Shaping a nanobody against a Paenibacillus DUF1722 protein

A leucine on a helix of the target lay at the heart of this site, met by a valine from each binding loop of the starting nanobody. The target was a DUF1722 domain-containing protein from Paenibacillus. Every structure and outcome here was computed, and none was confirmed by experiment.

The target sequence: MNQAPQAIPSHLINDRYWKGTLHLFLNHGKLSRFLTDDFIDLQSARIAGDKLKRISAPWSQSEKFLLNLALHLFNERHKVNLSDMDYLDPHNKALAFEALRLRFG

The starting nanobody: EVQLLESGGGEVQPGGSLRLSCAASGFTISIFVMSWYRQAPGKQREWVSTIYVLGNTDYAESVKGRFTISRDNAKNTLYLQMSSLRAEDTAVYYCAAVGVDYSQSKLLHYWGQGTLVTVKP

Here is the predicted structure of the unmutated complex.
Amino acid sequence: MNQAPQAIPSHLINDRYWKGTLHLFLNHGKLSRFLTDDFIDLQSARIAGDKLKRISAPWSQSEKFLLNLALHLFNERHKVNLSDMDYLDPHNKALAFEALRLRFG
Amino acid sequence: EVQLLESGGGEVQPGGSLRLSCAASGFTISIFVMSWYRQAPGKQREWVSTIYVLGNTDYAESVKGRFTISRDNAKNTLYLQMSSLRAEDTAVYYCAAVGVDYSQSKLLHYWGQGTLVTVKP
Repeated sequence: MNQAPQAIPSHLINDRYWKGTLHLFLNHGKLSRFLTDDFIDLQSARIAGDKLKRISAPWSQSEKFLLNLALHLFNERHKVNLSDMDYLDPHNKALAFEALRLRFG
Repeated sequence: EVQLLESGGGEVQPGGSLRLSCAASGFTISIFVMSWYRQAPGKQREWVSTIYVLGNTDYAESVKGRFTISRDNAKNTLYLQMSSLRAEDTAVYYCAAVGVDYSQSKLLHYWGQGTLVTVKP
């Protein structure tokens, strides 16, 4: 009954915190594979970020950046280096910009 | 009630073409990640293709250049255009959907019951 969200109150689940992050998960091939209850729990406002980072160890630089961006937009403790946007092709760069707009715009 | 109903399967000669359809009801496909999977007899289900919410697409290496995923949002229907079919493409093909219900704070996962494609030797 008294289960509070980890980083975002439940009334903000439809808010820009989720929309930026889920935009990336809904539109990127590697990330979309983790749209499951094992990794994303909207009711408790949790994302299994440490587990995803471990799984992502062999991913490309662009894939790792987009994961890190998705995690950062939800929970600022996950760090990103914006210079790594140079690894993105035009499609993935547009995804990153739209995620930033949904989160901060 | 949510349903995904596949159709268009059948028998075809090698090198032939088929178009699969997946009619969705109870939800709007344009805001879901829509995918095709297939399962050959005695094998595990394997991913074939995905069309994402923004309309970009992705394909398994074994079908690139031969299969095209598309959707018609007005008809709420997902398609798989298959060409240059091979015996190894014989399988039951499944439509799948993943989306977010923001109002209920949950992920939504839907599966169809499948349509059989047989490529004759």

Numbering runs sequentially along each chain and follows no antibody scheme. That leucine was the target's L26. The binder's CDR2 lay along the mostly polar stretch just after it, while CDR3 covered a greasier surface formed by the target's L22, L35 and L42. This nanobody was our first working design, meaning the best so far.

In trial 1 we examined V33Y+Y52H+S105L. The binder's V33, in CDR1, had touched target L26, and Y52, in CDR2, had rested on target N27, H28 and G29. S105, in CDR3, had met target L42 and Q43, sharing a backbone hydrogen bond with the latter. Predicted binding was greatly diminished, and no reliable placement emerged. Tyrosine may have been too bulky at 33, but the substitutions could not be judged separately.

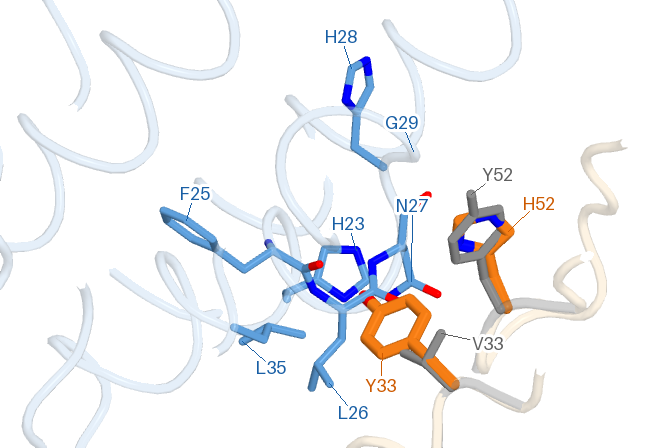
Y52H and V33Y are laid onto the earlier pose near target L26, N27, H28 and G29, with old side chains gray, new ones orange and target residues blue. Here and below, any dashes link polar atoms that lie close in one sampled model; the description keeps to bonds found in a majority of the models.

Trial 2 was Y52N+V100I+S105P, revisiting Y52 and S105 and changing a CDR3 valine that had touched target L22 and L26. According to the prediction, this variant bound better, and it became the working design. The nanobody shifted, and its N52 hydrogen-bonded to target S32 and the backbone of N27 and H28. I100 kept the valine's partners, while P105 retained only target L42. Elsewhere, binder V33 reached target S32, framework W47 met target R33, and V53 made a backbone hydrogen bond with target L26, although V53 and L54 lost their backbone bonds to target N27. A compact amide plausibly suited the polar stretch better than a ring, though no substitution could take sole credit.

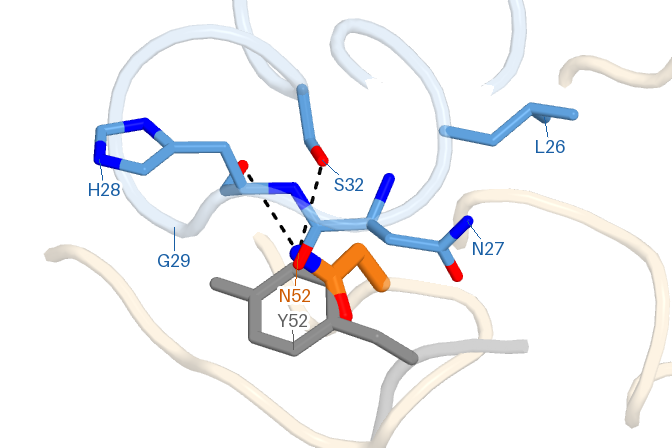
Y52N is shown with target L26, N27, H28, G29 and S32.

Trial 3, D58A, replaced a CDR2 aspartate that formed a salt bridge with target K30. Predicted binding was far worse than that of the working design, and the complex could not be modelled with confidence. Alanine has no charge to offer a lysine, so losing that pairing was the likely cause.

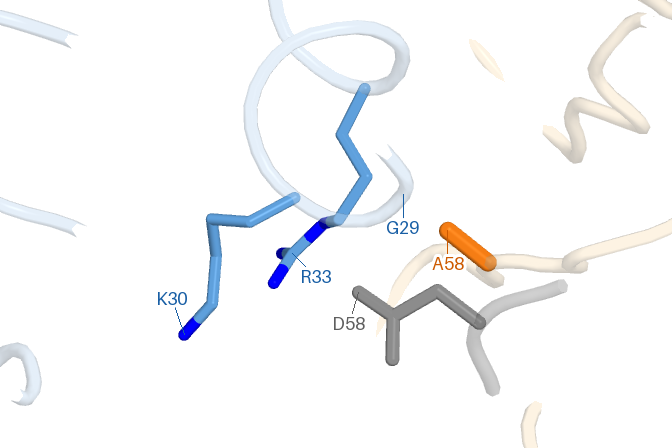
D58A is shown with target G29, K30 and R33.

Trial 4 examined V33M+N52S+V53L. Binder V33 had touched target L26 and S32, N52 had held its hydrogen-bond network, and V53 had leaned on target L26. Modelled binding fell sharply. In a shifted pose, M33 lost target L26, S52 reached only target N27, and L53 lacked the valine's backbone bond. The links to target K30 and D37 also disappeared. Larger hydrophobic residues may have displaced the loops, or serine may have been too short.

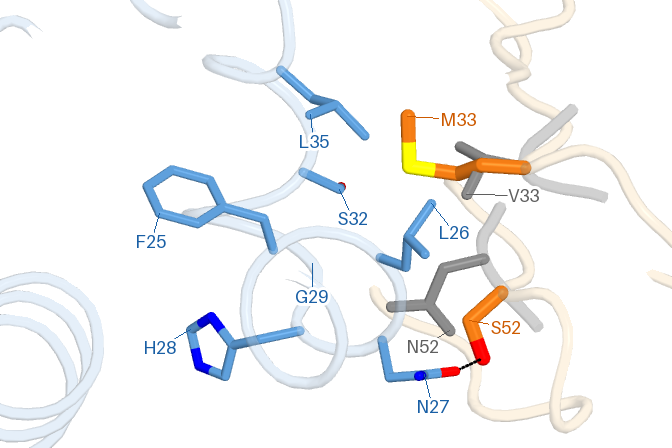
N52S and V33M are shown with target L26, N27, H28 and S32.

Trial 5, V33P, changed only the CDR1 valine resting on target L26 and S32. The variant was predicted to bind far worse than the working design. It found no dependable pose, so we had no new contacts to read. Proline restricts the backbone and removes its amide hydrogen, which may have distorted this end of the loop.

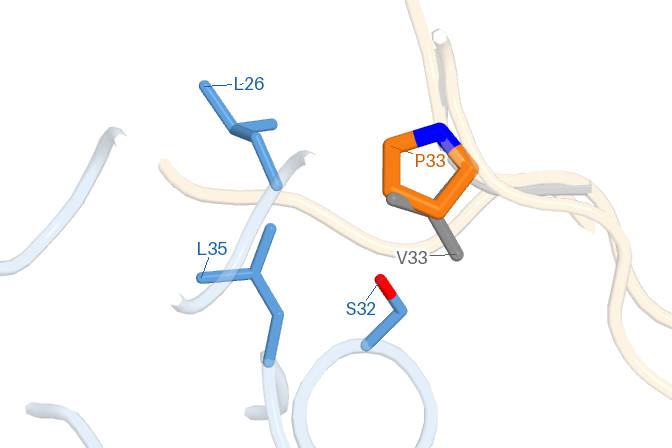
V33P is laid onto the earlier pose beside target L26, S32 and L35.

Trial 6, P105V, replaced the CDR3 proline lying against target L42. Computed binding was worse than that of the working design. Valine still touched that leucine, and binder L54 even regained a backbone bond to target N27, so the contacts did not explain the decline. Perhaps proline's rigidity had helped hold the loop in shape.

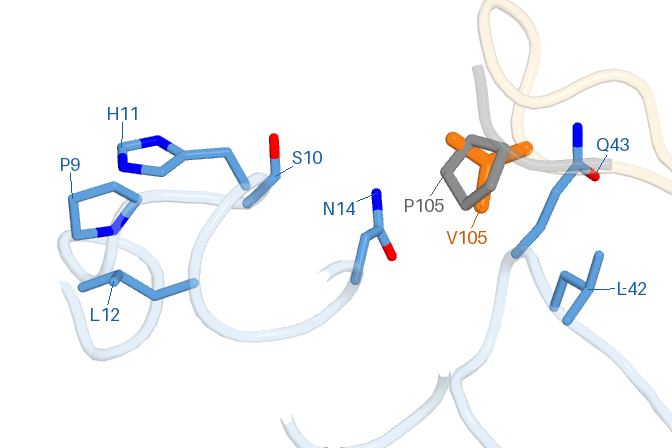
P105V is shown with target H11, L42 and Q43.

In trial 7 we looked at I100T+Y102L+L107S, all in CDR3. I100 had pressed against target L22 and L26, which Y102 only grazed, and L107 had covered target L35, T36 and L42. Predicted binding was severely diminished, with no trustworthy arrangement of the chains. Small polar side chains at 100 and 107 probably made poor partners for the target's leucines, although the individual effects were unresolved.

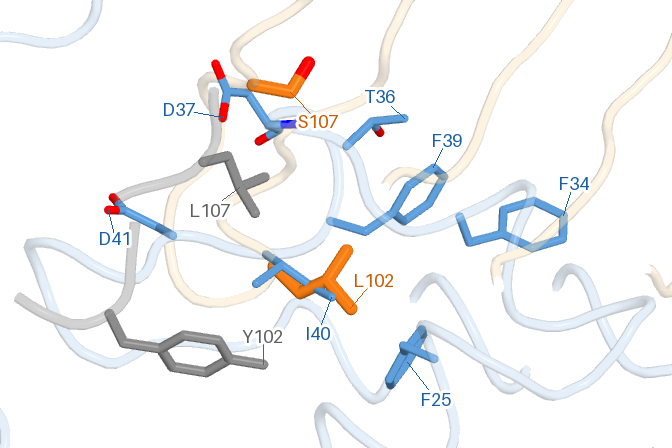
Y102L and L107S are laid onto the earlier pose near target F25, T36, D37 and I40.

Trial 8, L54A, shortened a CDR2 leucine that had rested on target N27. According to the prediction, the variant bound better, and it was carried forward as the working design. A54 still touched target N27 and now hydrogen-bonded to it through the binder's backbone, while binder N56 settled against target H91. Removing bulk probably let the loop sit more snugly on this polar surface.

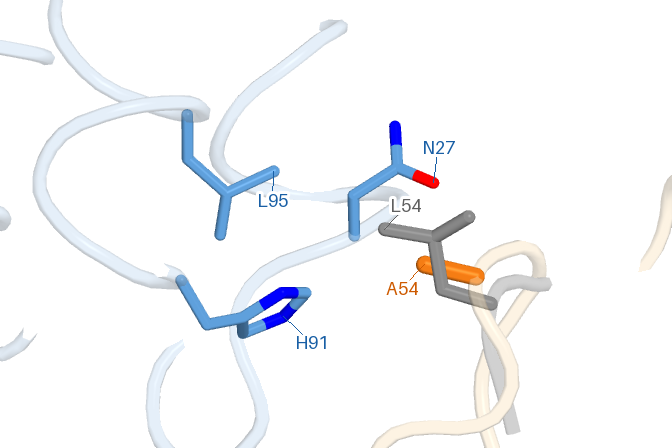
L54A is shown with target N27, H91 and L95.

Trial 9 was N52L+V98L+H109L. Binder N52 had bonded to target N27, H28 and S32, while in CDR3, V98 had touched target L35 and H109 had hydrogen-bonded to target D37. Expected binding was far worse than that of the working design, and the placement became uncertain. Leucine side chains cannot form hydrogen bonds, a likely cost at 52 and 109, and crowding at 98 may have added to it.

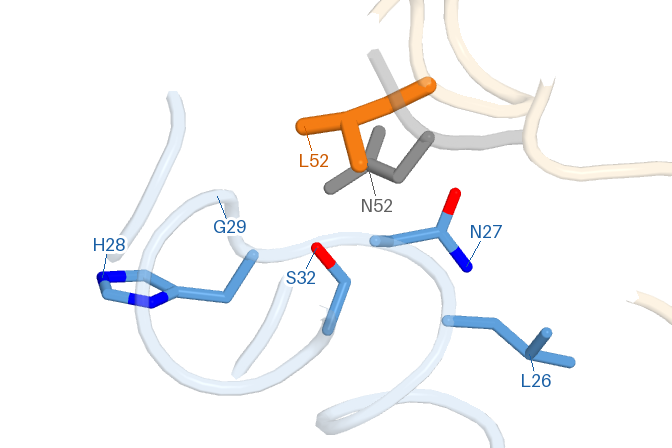
N52L is shown with target L26, N27, H28, G29 and S32.

Trial 10 examined D58Q, putting a neutral amide in place of the aspartate paired with target K30. Predicted binding was diminished. Glutamine lay against target G29, and the salt bridge was gone. The setback was milder than with alanine, but both results suggested that the negative charge mattered and that polarity alone could not replace it.

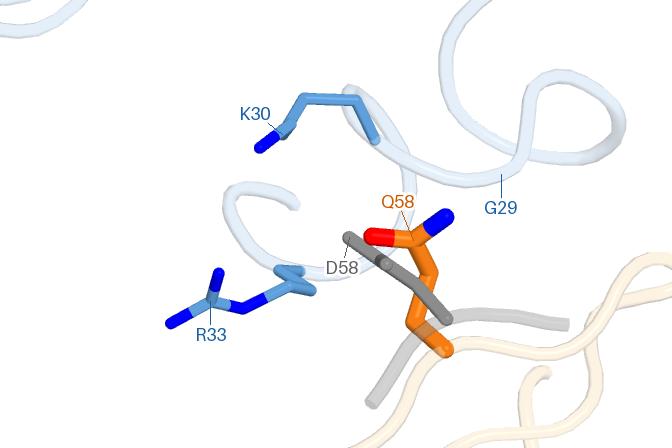
D58Q is shown with target G29, K30 and R33.

Trial 11, N56P, changed a CDR2 asparagine that hydrogen-bonded to the target's H91 and N27 backbone. This variant was computed to bind far worse than the working design. Proline stayed against target H91 but made neither bond, and binder N52 lost its bond to target S32. The disturbance seemed to spread along the loop.

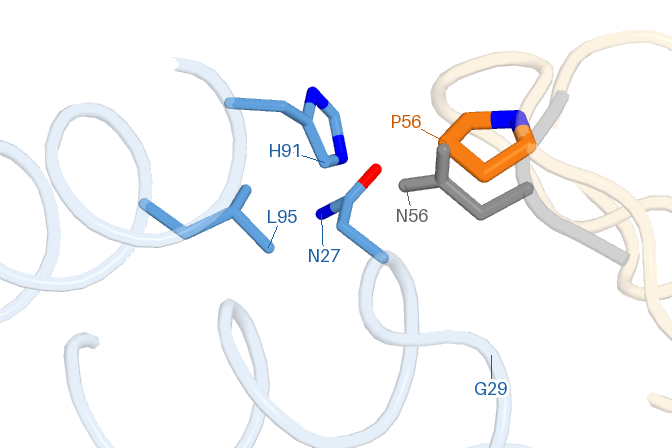
N56P is shown with target N27, G29, H91 and L95.

Trial 12, A54T, enlarged the alanine that touched target N27 and bonded to it through the main chain. Modelled binding was far worse than that of the working design. Threonine bonded to the backbone of target N27 instead, and binder N52 lost touch with target L26. These modest changes hardly explained so large a drop, but both threonine and leucine trailed alanine, suggesting limited room.

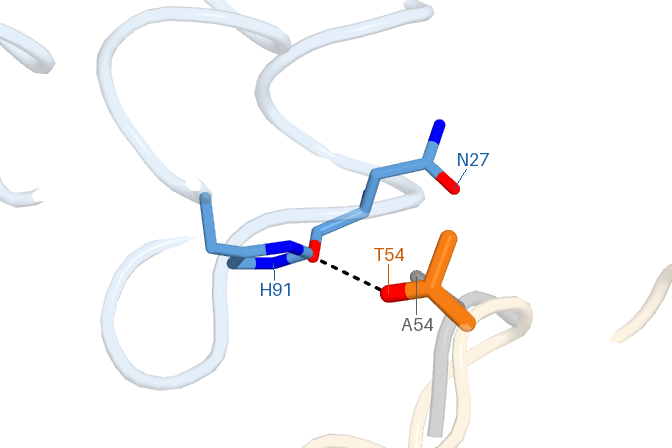
A54T is shown with target N27 and H91.

With trial 13 we turned to L107N, at the CDR3 leucine then covering target L35 and T36. Predicted binding dropped steeply, leaving no credible pose. Asparagine is close to leucine in size but polar, so this position probably depended on hydrophobic contact. That reading also fitted the earlier variant containing serine here.

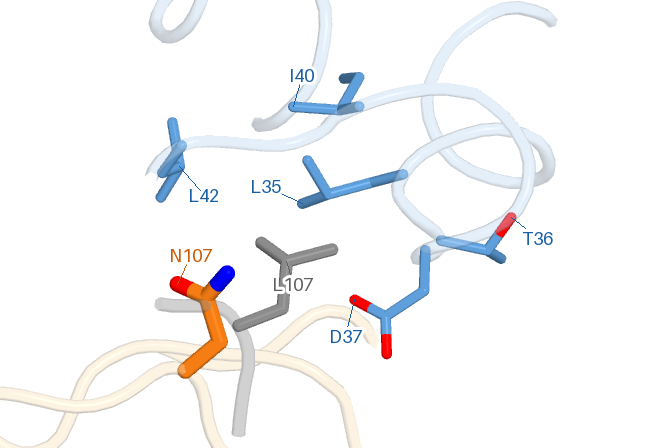
L107N is laid onto the earlier pose beside target L35, T36 and L42.

Trial 14 was N56S+D58Y+H109N. Binder N56 had bonded to target N27 and H91, D58 to target K30, and H109 to target D37. The prediction had this variant binding far worse than the working design. The nanobody moved, and neither S56 nor N109 kept a lasting contact. Y58 bonded to the backbone of target G29, while N52 lost its hold on target L26 and H28. The new bond apparently could not repay the combined losses.

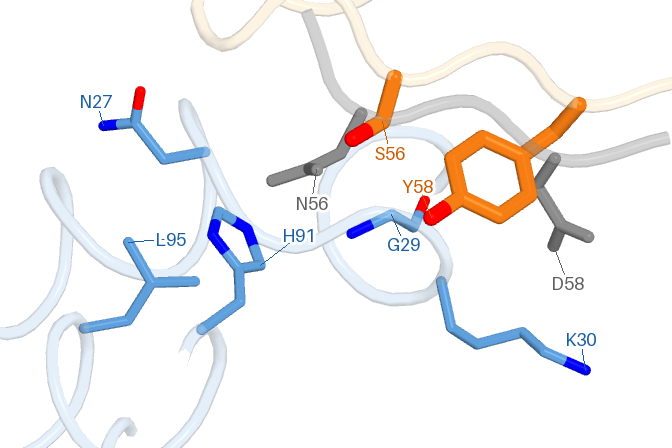
N56S and D58Y are shown with target N27, G29, K30 and H91.

Trial 15, V98Y, placed an aromatic ring where the CDR3 valine had met target L35. Predicted binding was far poorer than that of the working design, and no convincing complex emerged. The space may have suited only a small side chain, as the variant containing leucine here had also hinted.

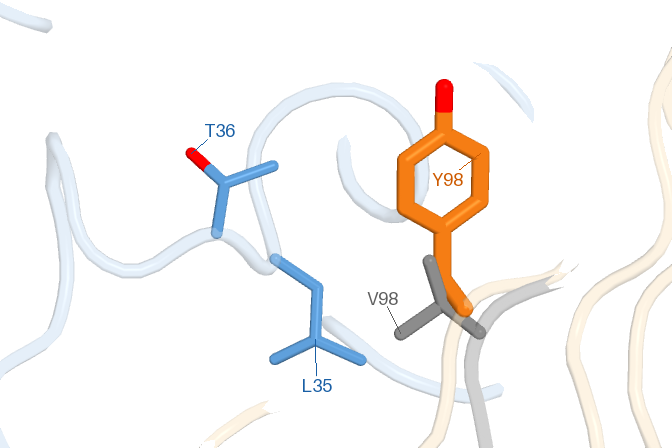
V98Y is shown with target L35 and T36.

Trial 16 examined V53K, at the CDR2 valine that lay on target L26 and shared a backbone hydrogen bond with it. Computed binding was greatly diminished. The pose shifted, and lysine touched target L26 and N27 without that bond. Leucine at 53 had lacked it too, so a longer side chain may have kept the backbones apart, with charge a possible further cost.

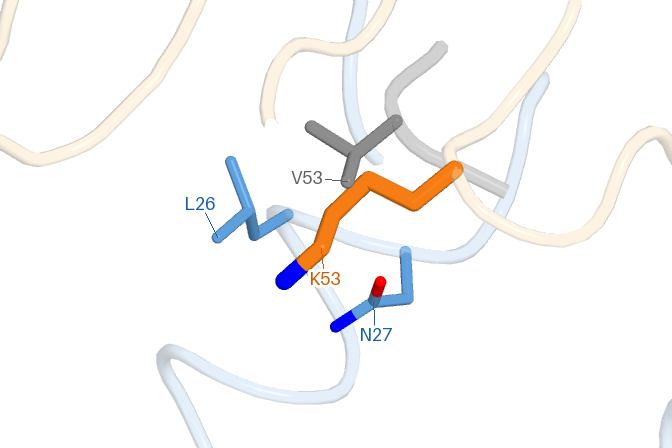
V53K is shown with target L26 and N27.

The best design overall was therefore the one from trial 8, carrying Y52N+L54A+V100I+S105P. It was predicted to bind far better than the starting nanobody, and its interface was modelled with confidence.

Its sequence: EVQLLESGGGEVQPGGSLRLSCAASGFTISIFVMSWYRQAPGKQREWVSTINVAGNTDYAESVKGRFTISRDNAKNTLYLQMSSLRAEDTAVYYCAAVGIDYSQPKLLHYWGQGTLVTVKP

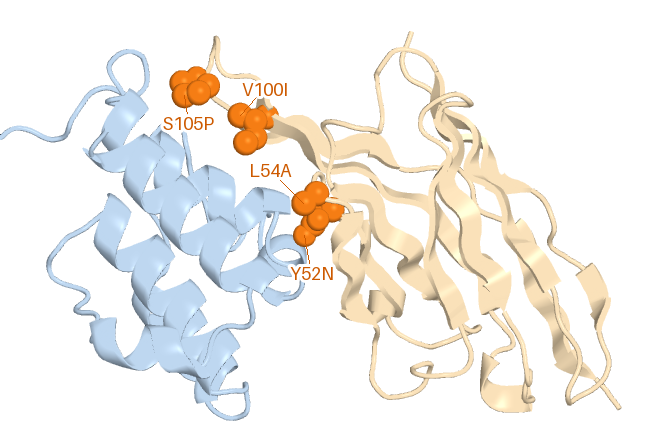
The whole final complex is shown with the target pale blue, the binder pale orange and the side chains that differ from the start as orange spheres.

So what did this target want from a binder? Along its polar stretch, the predictions favored a compact CDR2 rich in hydrogen bonds. That meant asparagine at 52 for target S32 and the nearby backbone, valine at 53 against target L26, a small alanine at 54 beside target N27, asparagine at 56 for target N27 and H91, and a negative charge at 58 facing target K30.

Over the target's leucines, the predictions favored hydrophobic side chains of modest size: valine at 33 and 98, isoleucine at 100, proline at 105 and leucine at 107, with histidine at 109 reaching target D37. The evidence for 52, 100 and 109 came only from combined substitutions and was less certain. The things to avoid, by these predictions, were extra bulk at 33, 53, 54 or 98, proline at 33 or 56, a polar residue at 107, and loss of the charge at 58.